The binder covers a surface of HigA, a bacterial addiction module antidote protein, formed by the N-terminal loop, a short acidic helix and a largely nonpolar helical face later in the chain. It is a 65-residue minibinder with two helices. All structures and outcomes here are computational predictions, with no measurement of binding behind them.

Target sequence: MDIYNPCHPGEILREEYLKPLGLSVTEAALKLGITRKTLSAIINERSGISPVMALKPAKAFNTTPDLWTGMQSQYDLWQAKQTTKLDDVQIMYG

Starting binder sequence: QNAENLTPEERAEAAEIALDQMANVIREVGKMIEEAGPGNTEEIQIALDTLPRMLRLILRKLERQ

A model of the two together, with the target as the first chain:
Amino acid sequence: MDIYNPCHPGEILREEYLKPLGLSVTEAALKLGITRKTLSAIINERSGISPVMALKPAKAFNTTPDLWTGMQSQYDLWQAKQTTKLDDVQIMYG
Amino acid sequence: QNAENLTPEERAEAAEIALDQMANVIREVGKMIEEAGPGNTEEIQIALDTLPRMLRLILRKLERQ
């Protein structure tokens, strides 16, 4: 089922940075100062990008860190909405 | 195929999320340009190149709706 998913930051790293620049996962991980396992988990969308991690593509690819953390936060909120029930939460204003 | 699995509310939520991601990209590119300063053409060009690079996949997901 192809329910619309927002972009995971790993998808952007993989499709718009690693592939067009011809970087292998091994080479990119080395240049980012992280393990290949860590980078693989991110670009295969199994792990998110923490704020500490966001500093690394920000430096390597000349972006702000907030670009990565913002995208991750929006993705996480969408995922939480798909799996979180709120029946035990009561309205206190409005 | 995908339309059979999307309610109107799910389609609206997906569009809102994609628009929020686009807004984030635009805001951060604006910050990159401001931080570069008016005389730094190379850094400004990097910021301008970042915009389509980041937006391409986001826009593709909206077009799949």
């Amino acid at each position: 089922m192809d329910i619309y998913n927002p972009c995971h930051p790993g998808e952007i790293l993989r499709e718009e940075y690693l592939k067009p620049l011809g970087l292998s996962v091994t080479e990119a991980a080395l240049k980012l100062g992280i393990t290949r396992k860590t980078l693989s988990a991110i670009i295969n969308e199994r792990s998110g990008i923490s704020p500490v991690m966001a500093l690394k593509p920000a430096k390597a690819f000349n972006t702000t860190p907030d670009l990565w953390t913002g995208m991750q936060s929006q993705y996480d909120l969408w995922q939480a909405k798909q799996t979180t029930k709120l029946d035990d939460v009561q309205i206190m204003y409005g | 195929q995908n339309a059979e699995n999307l309610t109107p509310e799910e389609r609206a939520e997906a569009a809102e999320i994609a628009l929020d991601q686009m807004a984030n990209v635009i805001r951060e590119v604006g910050k990159m340009i401001e931080e570069a300063g008016p005389g730094n053409t190379e850094e400004i060009q990097i910021a301008l190149d970042t915009l389509p690079r980041m937006l391409r996949l986001i826009l593709r997901k909206l077009e799949r709706q």

Each variant is compared with its parent, the best design up to that point. Substitutions are always in the binder.

## Variant 1: A18Y

A18Y leaves computed binding essentially unchanged. In helix 1, the alanine has no stable contact, whereas tyrosine lies against target Y4, N5 and P6 and hydrogen-bonds to the N5 backbone. Binder N24 meanwhile loses contacts with target L67 and G70, which may offset the gain. The parent is retained.

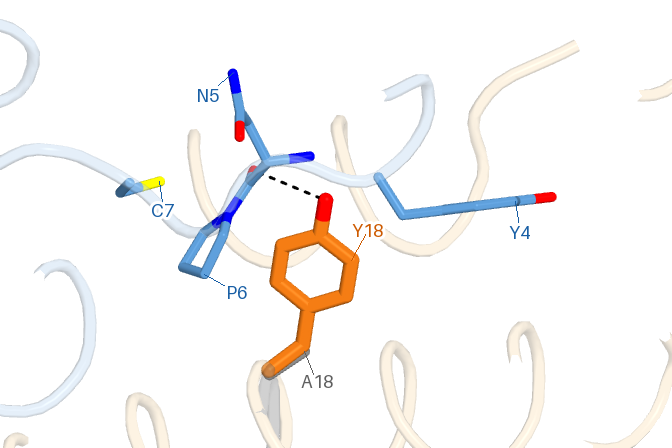
A18Y, with the old side chain in gray, the new one in orange and target Y4, N5, P6 and C7 in blue. In every panel, a dashed line is a polar contact in that particular model; the discussion ignores those that don't recur across predictions.

## Variant 2: M54F

With M54F, computed binding goes up. This helix 2 position sits among target I12, Y17, L67 and W68. Phenylalanine keeps those contacts and adds target M71, which binder I58 now also reaches. The rigid ring probably fills this hydrophobic pocket more completely than methionine, and it is carried forward.

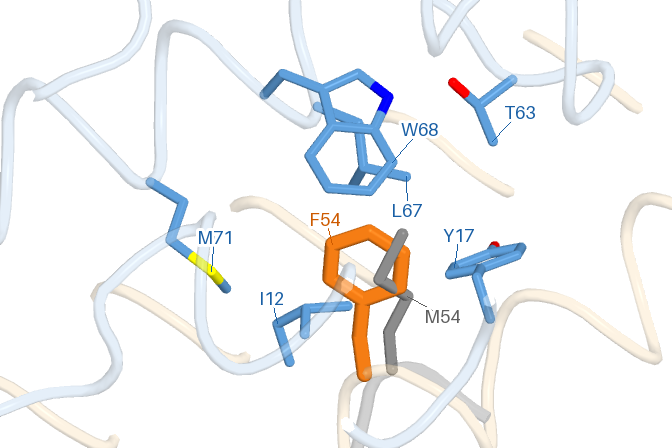
M54F among target I12, Y17, L67, W68 and M71.

## Variant 3: E28D

Computed binding goes down with E28D. The shorter helix 1 side chain still touches target D66 and L67 but loses the hydrogen bond to target T64. It plausibly keeps the cost of neighbouring a like charge, with less to compensate. E28 stays.

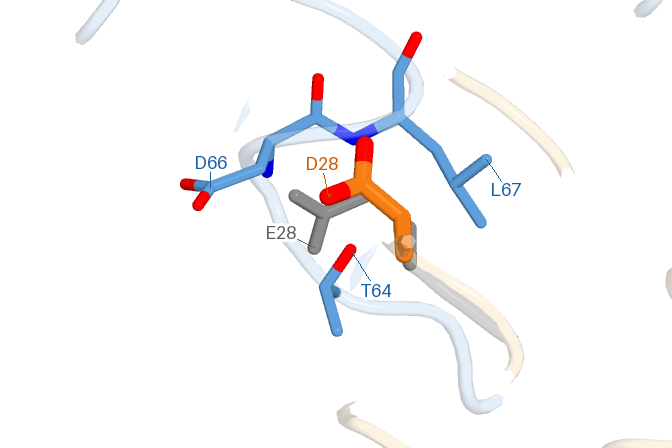
E28D beside target T64, D66 and L67.

## Variant 4: E35D and F54Y

Together, E35D and F54Y send computed binding sharply down, and neither is kept. Position 35 makes no lasting target contact with either acid. Y54 loses target W68, and binder I58 loses target M71. A hydroxyl may be poorly suited to the nonpolar pocket, although this pair does not isolate its effect.

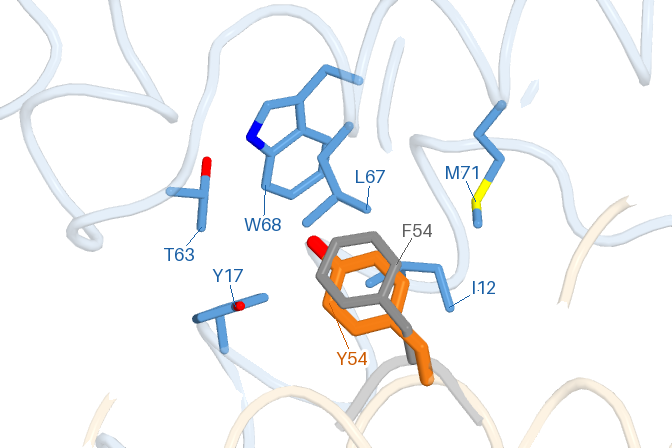
F54Y with target I12, Y17, L67, W68 and M71.

## Variant 5: N2D

N2D makes no appreciable difference to computed binding and is not adopted. The asparagine, in the binder's N-terminal loop, has no consistent partner, and aspartate only grazes target I3.

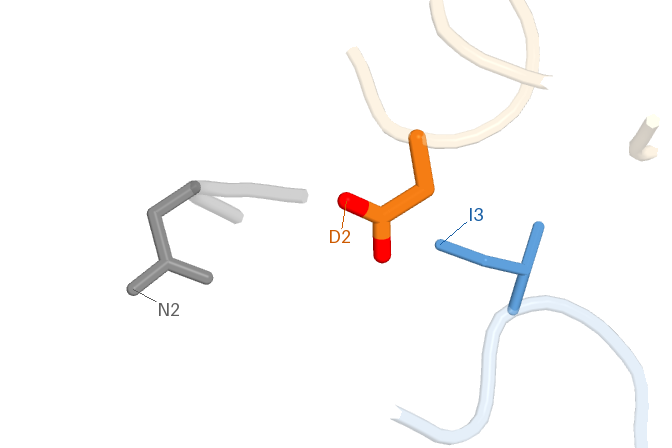
N2D near target I3, with the old binder overlaid on the new pose.

## Variant 6: A18Y, N24F and K61R

Computed binding goes up when A18Y, N24F and K61R are combined. In helix 1, Y18 replaces a glancing contact with hydrogen bonds to the backbone of target I3, Y4 and N5. F24 rests on target L67, G70 and M71, which asparagine only brushed. In helix 2, R61 preserves the salt bridge to target E11 and bonds to the target N5 backbone.

Better coverage of the nonpolar helix and added backbone bonding could both contribute, but no single substitution can be credited. All three enter the parent.

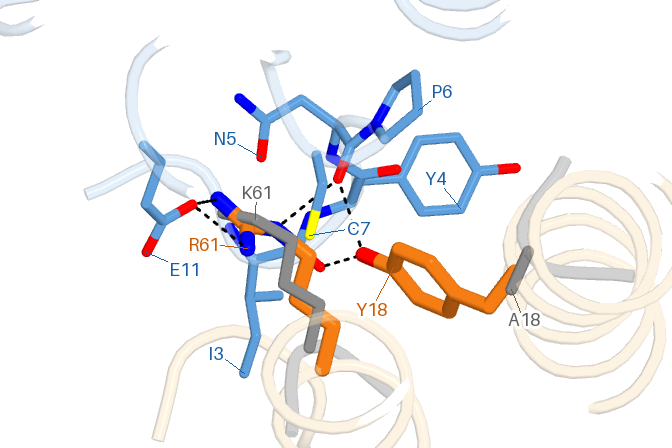
K61R and A18Y along target I3, Y4, N5, P6, C7 and E11.

## Variant 7: I17G, F54Y and R64Y

The combination of I17G, F54Y and R64Y takes computed binding far down and is discarded. The binder cannot be placed reliably, so there are no new contacts to interpret. Glycine removes a side chain that touched target P6 and may destabilize helix 1, while Y54 adds polarity at the pocket position. R64 had only marginal contact with target I3.

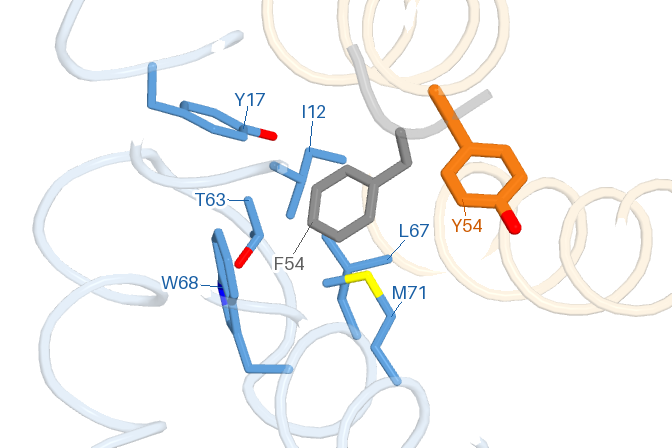
F54Y shown with target I12, Y17, L67, W68 and M71.

## Variant 8: R53E

R53E drives computed binding steeply down. The helix 2 arginine lies against target E16 and Y17 and donates a hydrogen bond to the E16 backbone. Glutamate loses that bond and brings a negative charge close to target E16, making repulsion a likely contributor. The parent keeps R53.

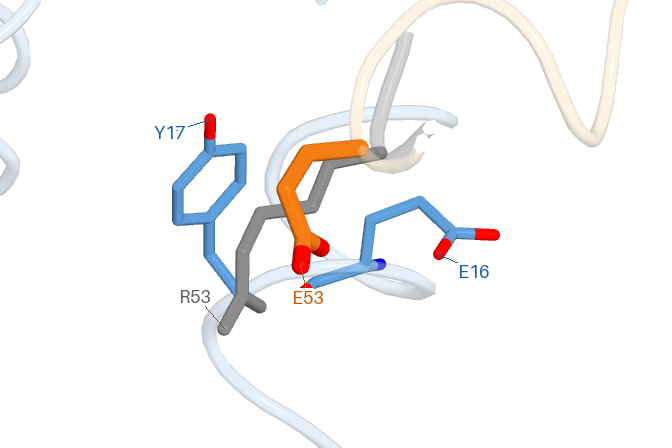
R53E next to target E16 and Y17.

## Variant 9: R61A

Computed binding falls with R61A. Alanine scarcely reaches target C7 and forms neither the salt bridge to target E11 nor the hydrogen bond to the target N5 backbone. New packing elsewhere apparently cannot replace these polar links, and R61 is retained.

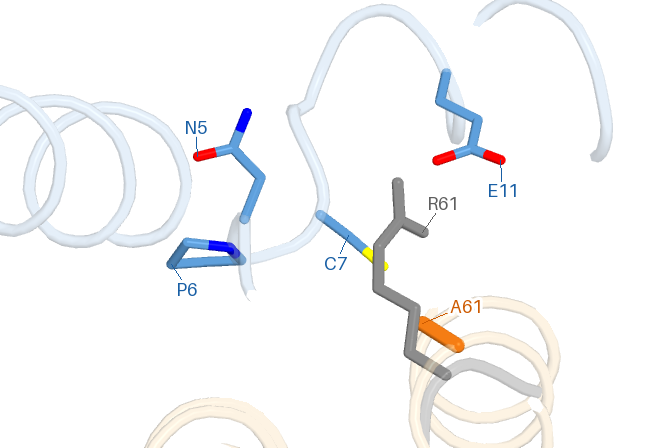
R61A facing target N5, P6, C7 and E11.

## Variant 10: F24H

After F24H, computed binding is about level. Histidine keeps target L67 and G70 but trades packing against target M71 for hydrogen bonds to the backbone of target D66 and L67. Binder E28 also regains its bond to target T64. The polar gains may balance the lost packing, and F24 remains.

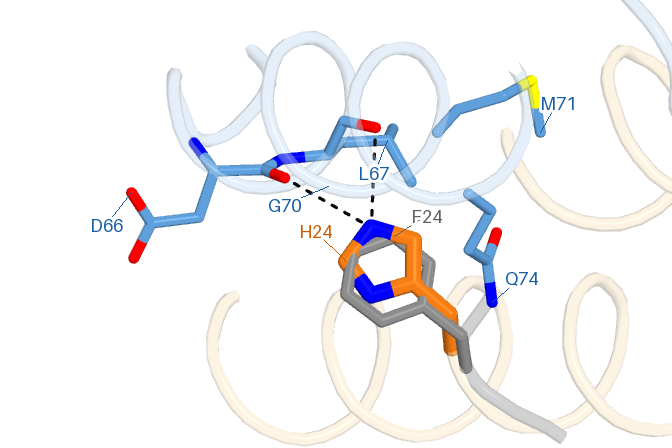
F24H against target D66, L67, G70, M71 and Q74.

## Variant 11: V25L

V25L produces a large drop in computed binding and is not kept. In helix 1, valine touches target L67, whereas leucine meets target M71 instead. Binder Y18 also loses part of its hold on target Y4 and N5. The longer side chain may shift how the helix sits, though these modest contact changes do not fully explain the size of the drop.

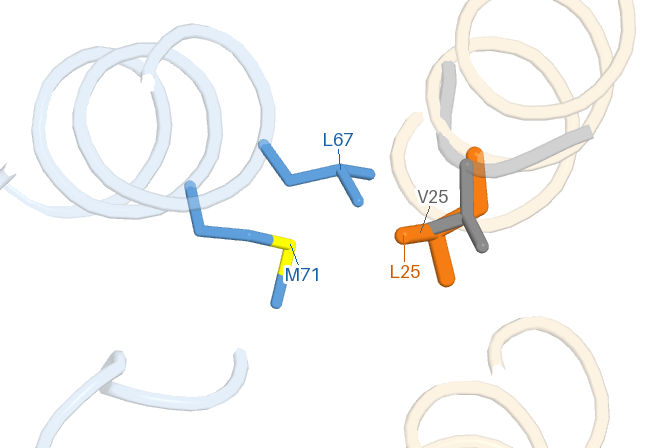
V25L with target L67 and M71.

## Variant 12: F54M

On the reversion F54M, computed binding goes down markedly. Methionine retains target I12 and L67 but gives up target Y17, W68 and M71. This supports the inference that the aromatic ring fills the pocket better, and F54 stays.

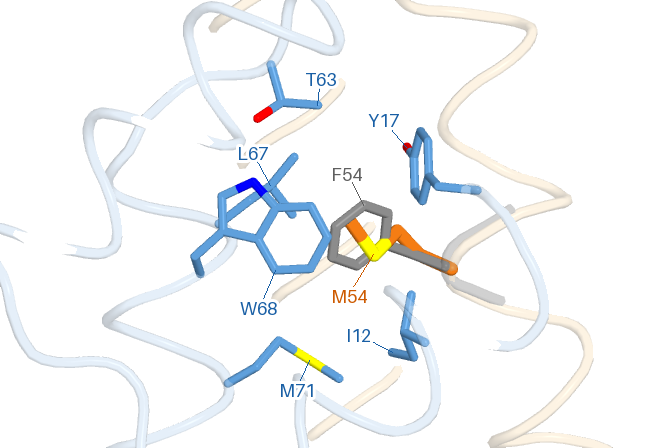
F54M among target I12, Y17, L67, W68 and M71.

## Variant 13: F54Y

Made alone, F54Y brings computed binding down. Tyrosine contacts target C7 and I12, losing target Y17, L67, W68 and M71, and binder Y18 loses hydrogen bonds to the target loop. Burying a hydroxyl without a partner is costly, which could contribute to the decline in all three variants carrying Y54. The parent is unchanged.

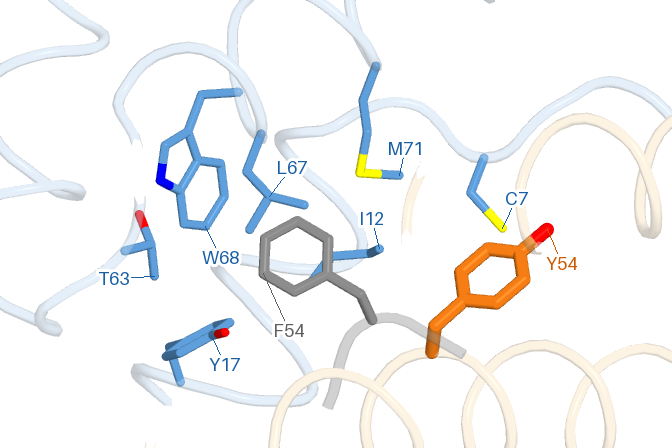
F54Y with target C7, I12, Y17, L67, W68 and M71.

## Variant 14: L57P

L57P moves computed binding up. Proline keeps leucine's contacts with target E11 and I12 and exchanges target E15 for E16. Binder R60 gains a salt bridge to target E16, and R61 a hydrogen bond to the target D2 backbone. Proline usually disrupts helices, but here a local adjustment of helix 2 may bring the arginines closer to their partners. P57 joins the parent.

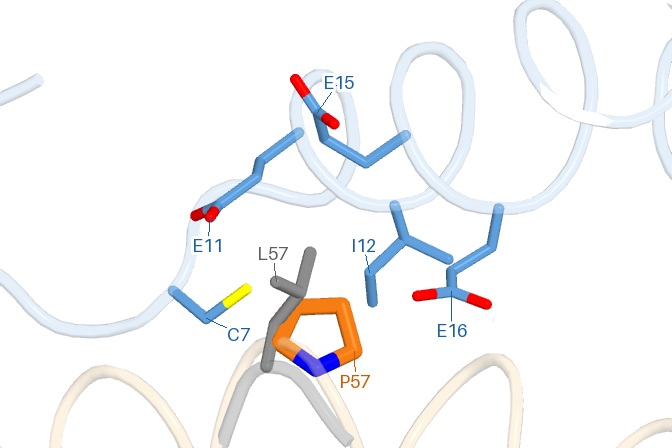
L57P beside target C7, E11, I12, E15 and E16.

## Variant 15: R61K

Computed binding holds steady with R61K. Lysine lacks arginine's hydrogen bonds to the backbone of target D2 and N5 but preserves the salt bridge to target E11 and packing against target C7. Taken with the alanine result, this suggests that a long, positive side chain is the main requirement. R61 stays.

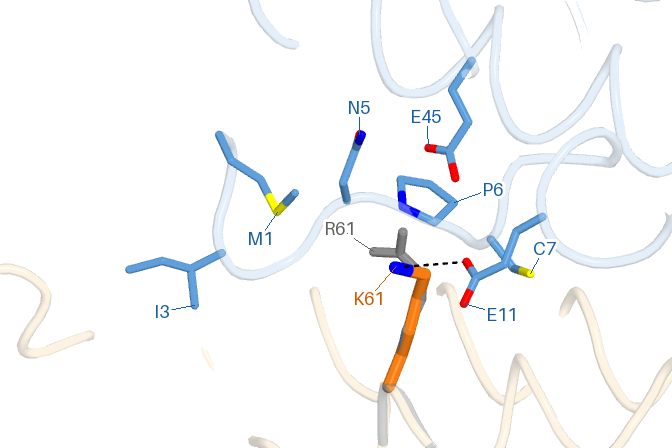
R61K near target M1, I3, N5, P6, C7 and E11.

## Variant 16: E4S

E4S has little effect on computed binding and is not carried forward. The loop glutamate only skims target Y4, and serine makes no persistent contact, so little appears to be at stake.

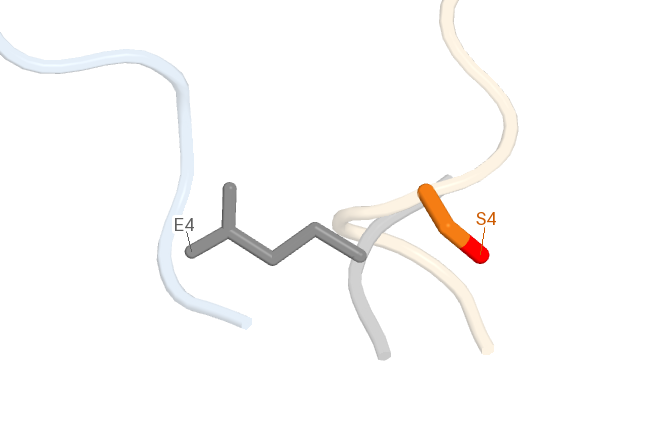
E4S, with the old binder overlaid on the new pose and no target residue near enough to draw.

## Variant 17: R11K and A14W

With R11K and A14W, computed binding goes up, and both are kept. Binder position 11 has no stable contact before or after. W14 spans target Y4, N5, P6 and W78, none of which alanine held, while binder I17 and Y18 give up some contacts in that region. The broad indole ring is the likelier source of the gain, but neither substitution is tested alone.

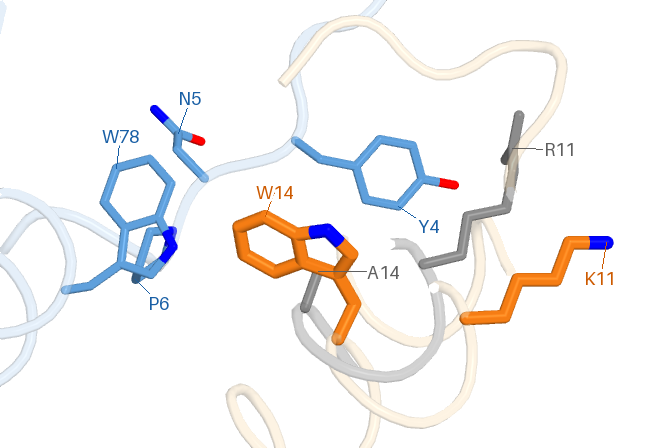
A14W and R11K with target Y4, N5, P6 and W78.

## Final design and interface preferences

Variant 17 is the best design overall, with computed binding far above that of the start. It carries R11K, A14W, A18Y, N24F, M54F, L57P and K61R.

Final binder sequence: QNAENLTPEEKAEWAEIYLDQMAFVIREVGKMIEEAGPGNTEEIQIALDTLPRFLRPILRRLERQ

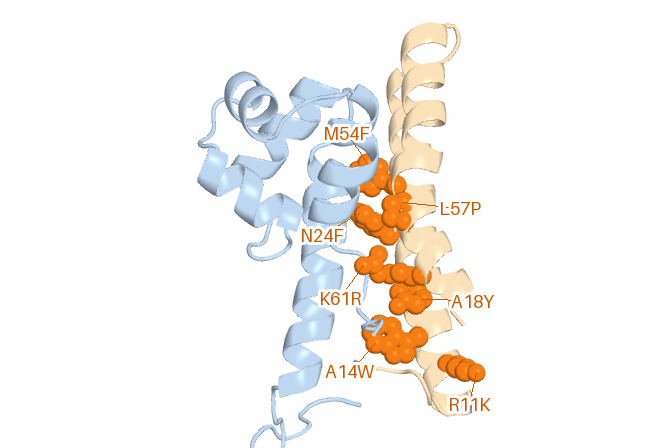
The final complex, with the target in pale blue, the binder in pale orange and side chains that differ from the start as orange spheres.

The predictions favor a hydrophobic centre, with binder F54 in the pocket of target I12, Y17, L67, W68 and M71. Beside it, they favor a compact valine at binder position 25 and accept either phenylalanine or histidine at 24. Binder W14, Y18 and Q21 cover the target's N-terminal loop through packing and backbone hydrogen bonds, although their separate benefits are not established. Along the acidic helix, the preference is for arginine at binder position 53 near target E16, arginine or lysine at 61 near target E11, and proline over leucine at 57.

For predicted binding, the binder changes to avoid are tyrosine or methionine at 54, a negative charge at 53, the larger leucine at 25, and shortening that removes the polar contacts of 28 or 61.